# Reading a minibinder's interface with a type III pantothenate kinase

The starting design is a 65-residue minibinder modelled against type III pantothenate kinase from Alistipes, possibly a single domain of it. The binder's first strand pairs with a target strand, while its two helices rest on either side.

Target: AATLRGRVDYLLEFTSQTPVPIGNAYLTPETLGRDRLAAAVGATVLYPGENVLIVDFGTAVTIDLVTADNTFRGGCISPGVKTRFRALHDYTAKLPLCAATEDEGLSGLTTEEAIELGVMNGIAFEIEGYVVRMREQIDGLCVIFTGGDAKFFVKRIKNTIFANCNLVFCGLNRILEHNASEEHLD

Starting binder: KILALILEIDDDEDAEKILAQSKEFIKETGKLPIIAIKKKDDEDSEEKLLKYLDENIEFYEKLNQ

A model of the two together, with the target as the first chain:
């Protein structure tokens, strides 16, 4: 840390106590993944004035809502693509370790196909359900896909699907700038 | 000016994901944020941060040539 401080003009440790330029309705902010909060901040930068549903396809699939008033409203966490495949392999005696597929069939005729379709369709149907229900409650919802596995799902859900791999990084930069400007650093 | 943020992450795969996005962010925005990843029990995280800093500065400077 001391060596790094000598190399930079401002150093911020991002914790649950760090001021961020959005509201946070999460009741347990100390347990909120900083990547989820950063993505919400990024959404307010890239989609100002919008209600944004952020779907991050990582180790977990997270579905988070940021409302147009720049407030993080929490969301849902479920297992991601690789996590689901590994769980089927690791917690059963005989199921093989499978990987993502772009096949959108509804019925597999091999064990591998059944696993592949079950995992990929399961996530896709889960996300579709959330998007449909959220749009019934929220006018003008902007749905953003991000994360390493987003590529498998971008074409499967209609309307305003925008995969932005830099959402978290954009948020982290905004948080950094927010705190650096409050310190009035020059 | 170089502004740096330390982000504490417990999962190496999540850390690698965030670090992999830095060069595209620099390219798309022209900004040079340094995102430092600190694992809970990792004493060599400062060495990784300094290496990451050097790589991103070098990348940024090449884009401006």

Every structure here is predicted, and every verdict on binding is computed from those structures rather than measured. Each mutant is built on, and compared with, the best design so far, called the incumbent. Substitutions always refer to the binder.

## The paired strand and its flanks

Q: Binder Lys31 forms a salt bridge with target Glu177, while Glu13 and Lys38 only graze the target. What do E13R, K31Q and K38E do together?

A: The mutant ranks worse and has no reliable pose. Glutamine cannot keep the salt bridge, but either charge reversal could also be responsible.

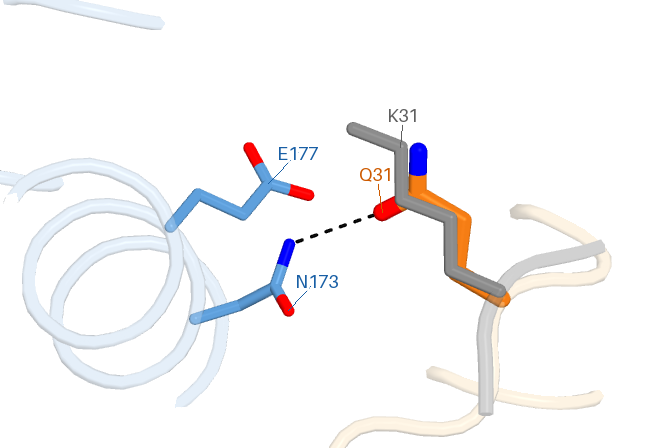
K31Q near target Asn173 and Glu177, with the old side chain gray, the new one orange and target residues blue. Only one of the repeated predictions is pictured each time, with dashes for its possible hydrogen bonds; only those that persist from model to model count as bonds in the text.

Q: Binder Lys1 touches target Asp9, Ala4 lies against Val8 in the strand pairing, Leu50 meets Thr3 and Leu4, and Glu8 has no steady partner. How do K1L, A4I, E8W and L50E fare?

A: They are predicted to diminish binding sharply, leaving the pose uncertain. Placing a charge at the greasy contact of position 50 is one possible cause among several.

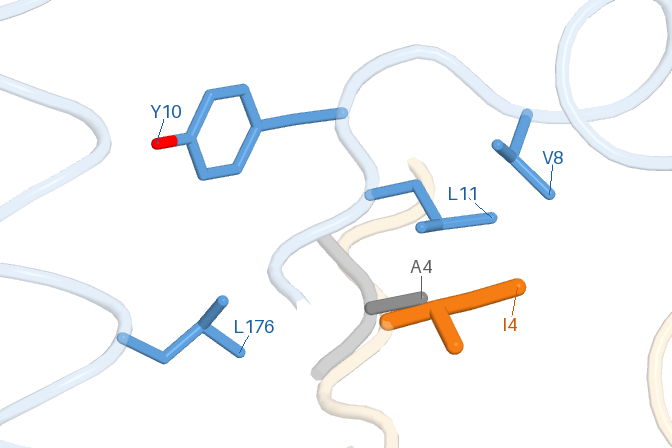
A4I beside target Val8, Tyr10, Leu11 and Leu176.

Q: Binder Leu3 rests on target Leu176 and Ala180, and Leu50 on Thr3 and Leu4. What follows from L3I with L50F?

A: The calculation disfavors the pair. Both remain hydrophobic, so shape may matter, though no dependable pose is available to show how.

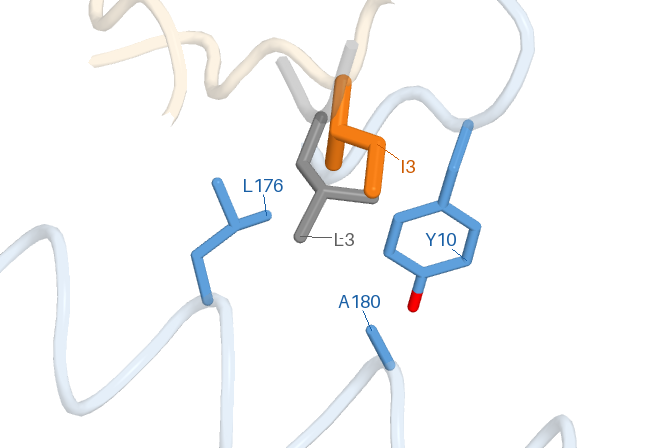
L3I with target Tyr10, Leu176 and Ala180.

Q: Binder Ser22 touches target Phe169, Glu46 hydrogen-bonds to Ala1 and Thr3, and Glu8 and Glu24 lack lasting contacts. What about E8R, S22V, E24D and E46Y?

A: The modelled interface deteriorates greatly. With four substitutions and no trustworthy pose, the cause stays open.

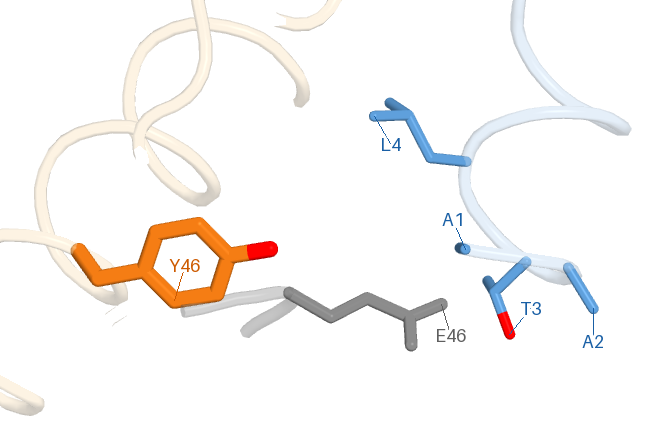
E46Y laid onto the earlier pose, near target Ala1, Ala2, Thr3 and Leu4.

## The helix surfaces and the rim

Q: Glu61, on the binder's second helix, has no steady target contact. Does E61N matter?

A: The ranking is essentially unchanged, and the starting design stays the incumbent. Asn61 is equally detached, which probably explains the indifference.

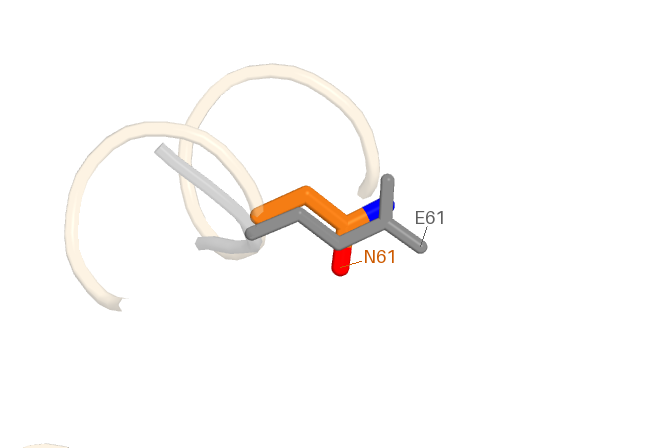
E61N, with the old binder laid onto the new pose and no target residue close enough to draw.

Q: Binder Glu28 hydrogen-bonds to target Asn166, and Lys31 pairs with Glu177. What happens with E28D and K31R?

A: Predicted binding holds level, so neither is kept. Arg31 preserves the salt bridge, while the shorter Asp28 loses its hydrogen bond, suggesting that this bond contributes little.

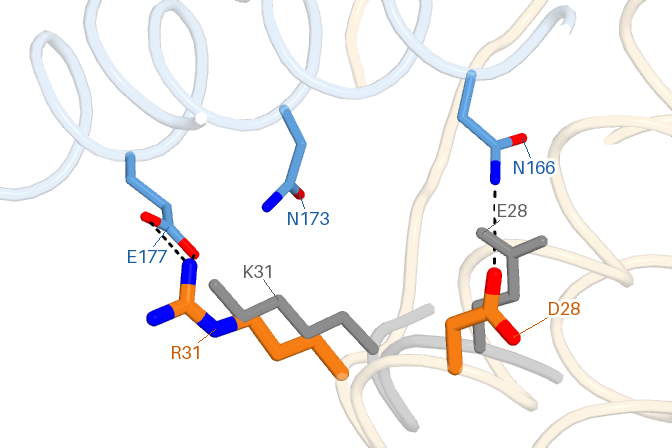
K31R and E28D near target Asn166, Asn173 and Glu177.

Q: Asp11, in a binder loop, brushes target Thr59. What does D11S bring?

A: It ranks about the same and is set aside. Ser11 hydrogen-bonds to Thr59, but a bond at the rim may merely replace one with water.

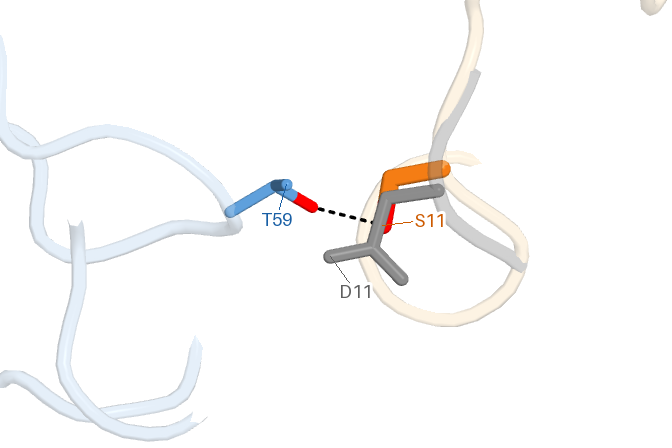
D11S by target Thr59, with the old binder laid onto the new pose.

Q: Binder Leu5 nestles among target Leu12, Phe14, Leu172 and Leu176, while Glu46 bonds to Ala1 and Thr3. How does the calculation treat L5Q with E46Q?

A: It disfavors them and finds no convincing pose. A polar amide in that hydrophobic cluster is the likelier culprit, although L5Q is not tested alone.

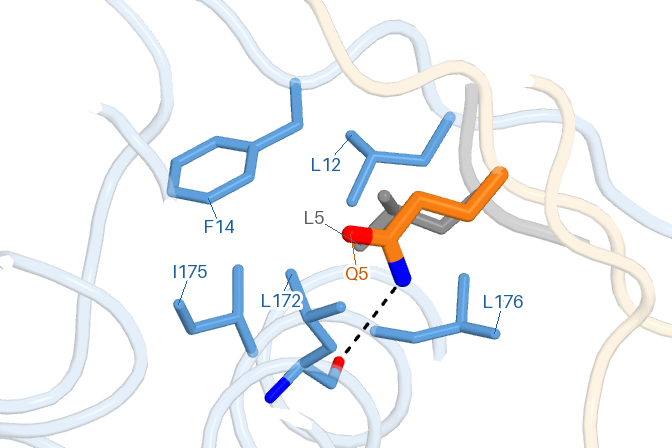
L5Q among target Leu12, Phe14, Leu172, Ile175 and Leu176.

Q: Gln21, on the binder's first helix, leans on target Cys165 and Phe169. What is the effect of Q21E?

A: The calculation barely distinguishes them, and Gln21 stays. Glu21 trades that packing for a hydrogen bond to target Asn166, apparently an even exchange.

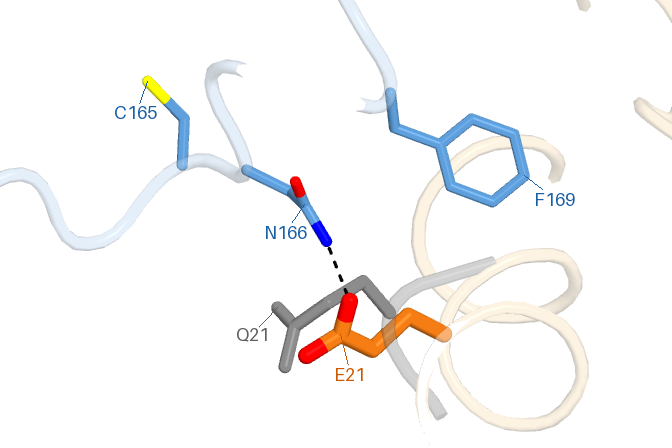
Q21E near target Cys165, Asn166 and Phe169.

Q: Binder Glu24 has no regular partner, and Glu46 bonds to target Ala1 and Thr3. Where do E24Y and E46I lead?

A: The modelled interface improves, and this mutant becomes the incumbent. Tyr24 reaches target Cys165, whereas Ile46 makes no steady contact. Binder Asp14 also escapes the like charge of target Asp35 and bonds to Thr59. Either the new packing or this adjustment could help; the bonds from Glu46 appear dispensable.

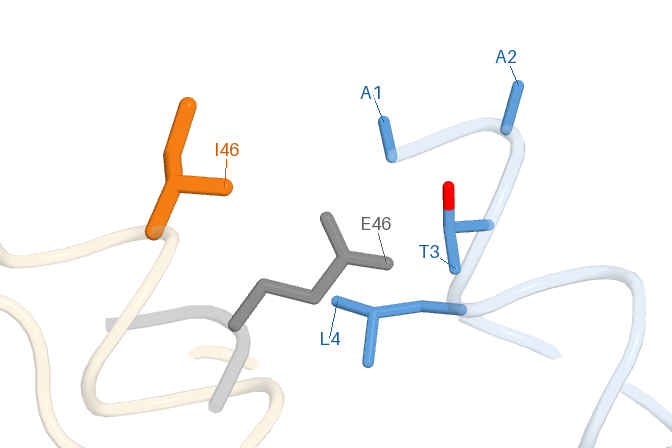
E46I near target Ala1, Ala2, Thr3 and Leu4.

## The strands and the hydrophobic face

Q: Binder Ile6 lies on target Leu11 and Glu13, and Ile35 on Phe169 and Leu172. Gln21 now contacts Cys165, Asn166, Val168 and Phe169, and Leu53 touches Leu4. What comes of I6R, Q21E, I35L and L53F?

A: This mutant ranks far worse, and its placement is unreliable. Q21E alone was neutral on the earlier background, so suspicion falls on the others, especially the charge replacing a strand-friendly isoleucine at position 6.

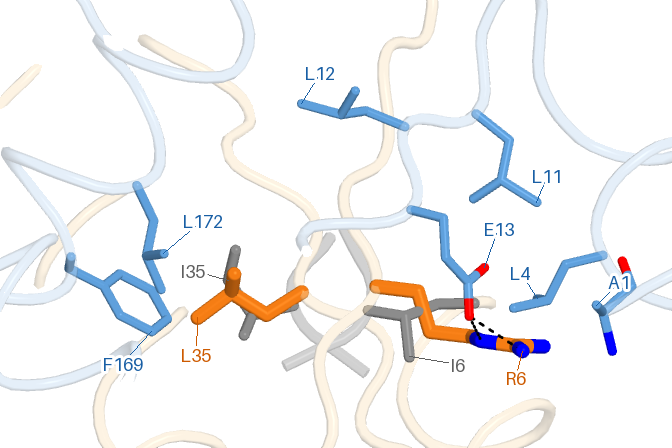
I6R and I35L, with target residues including Leu11, Glu13, Phe169 and Leu172.

Q: Binder Lys1 touches target Asp9, Leu7 meets Arg34 and Leu172, Pro33 sits on Phe169 and Asn173, and Leu50 on Thr3 and Leu4. How do K1R, L7H, P33N and L50F compare?

A: They are predicted to boost binding, and all four are carried forward. His7 keeps leucine's contacts, adds target Phe14 and hydrogen-bonds to Asp35. Asn33 bonds to target Asn173 and Glu177 and touches Leu176. Phe50 moves to Arg5, while Arg1 only skims Asp9 and Leu185. Supplying partners for polar groups bordering the hydrophobic face plausibly helps, but no substitution is isolated.

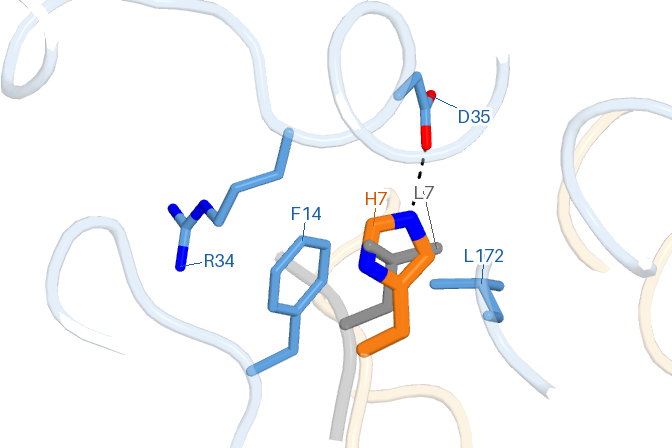
L7H with target Phe14, Arg34, Asp35 and Leu172.

Q: Binder Leu3 touches target Leu176 and Ala180, Ala4 makes backbone bonds to Tyr10 and Leu12, and Ala36 has no steady contact. What do L3I, A4V and A36L do?

A: The calculation favors the trio, giving a new incumbent. Ile3 adds target Tyr10, Val4 adds Val8 and Leu11 while keeping the backbone bonds, and Leu36 stays out of contact. Beta-branched residues suit strands and may fill this seam better. Since L3I and L50F ranked worse together earlier, context evidently matters.

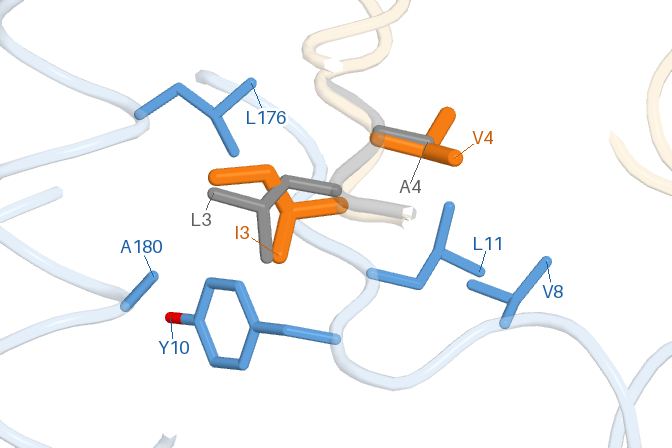
A4V and L3I against target Val8, Tyr10, Leu11, Leu176 and Ala180.

Q: Binder Ser22 lies against target Phe169. How does S22D alone rank?

A: It ranks better and joins the incumbent. Asp22 still touches Phe169 and gains no new partner, so the contacts do not explain the result.

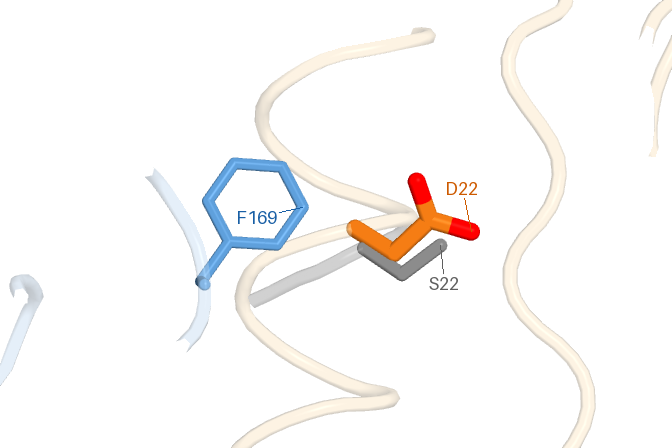
S22D beside target Phe169.

Q: Binder His7 contacts target Phe14, Arg34, Asp35 and Leu172, and Phe50 now rests on Leu11. What happens when H7L and F50L restore the original leucines?

A: The modelled interface deteriorates markedly, and both are discarded. Leu7 loses target Phe14 and the Asp35 hydrogen bond, while Leu50 shifts to Thr3, Leu4 and Arg7. At least one of the two rings appears important, though their shares cannot be separated.

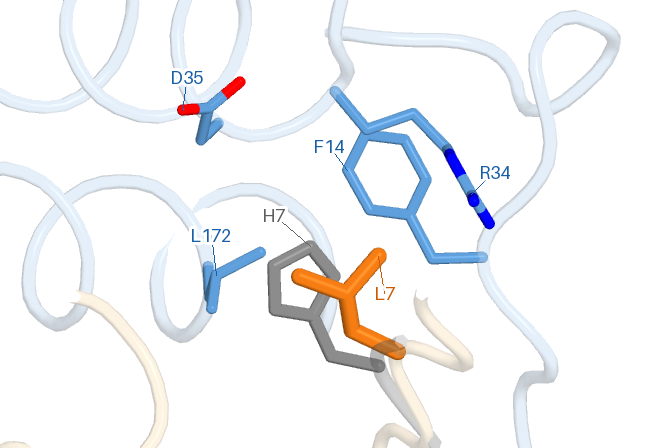
H7L with target Phe14, Arg34, Asp35 and Leu172.

Q: Binder Arg1 touches target Asp9. What does R1K change?

A: Predicted binding hardly moves, so Arg1 remains. Lysine makes the same contact, suggesting that either positive side chain serves.

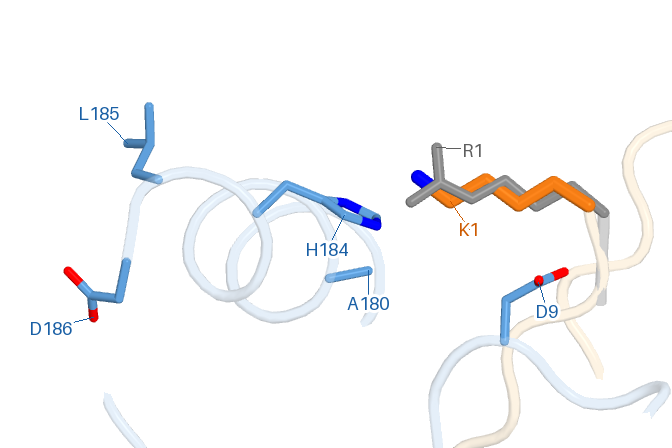
R1K near target Asp9, Ala180, His184, Leu185 and Asp186.

## The whole interface

The best design is the incumbent established by S22D, carrying K1R, L3I, A4V, L7H, S22D, E24Y, P33N, A36L, E46I and L50F. It ranks far better than the start, with a confidently predicted interface.

Final binder: RIIVLIHEIDDDEDAEKILAQDKYFIKETGKLNIILIKKKDDEDSIEKLFKYLDENIEFYEKLNQ

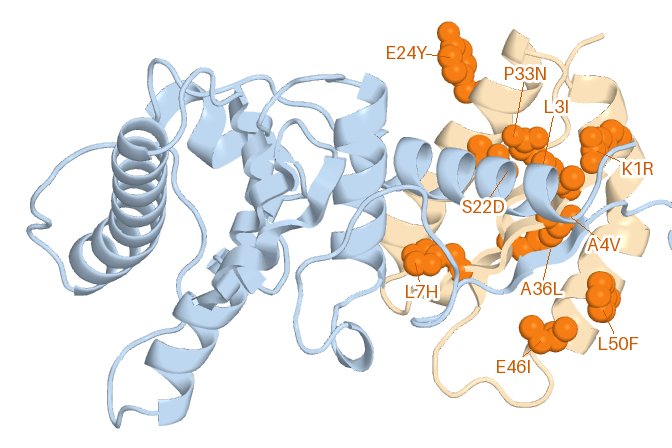
The final complex, with the target pale blue, the binder pale orange and side chains that differ from the start as orange spheres.

The predictions favor a binder strand whose positions 2, 4 and 6 pair with the target backbone from Asp9 to Phe14, using isoleucine or valine. Binder Ile3 and Leu5 cover the hydrophobic patch around target Leu176, while Ile18, Phe25 and Ile35 gather around Phe169.

At the borders, the favored designs combine histidine at 7 for target Asp35, asparagine at 33 for Asn173 and Glu177, and phenylalanine at 50 near Leu11, all introduced together. Aspartate is preferred to serine at 22, for unclear reasons. The tested swaps at 11, 28, 31 and 61, and lysine for arginine at 1, offer little. The calculation argues against returning both 7 and 50 to leucine and, more tentatively, against polar or charged side chains at 5 and 6.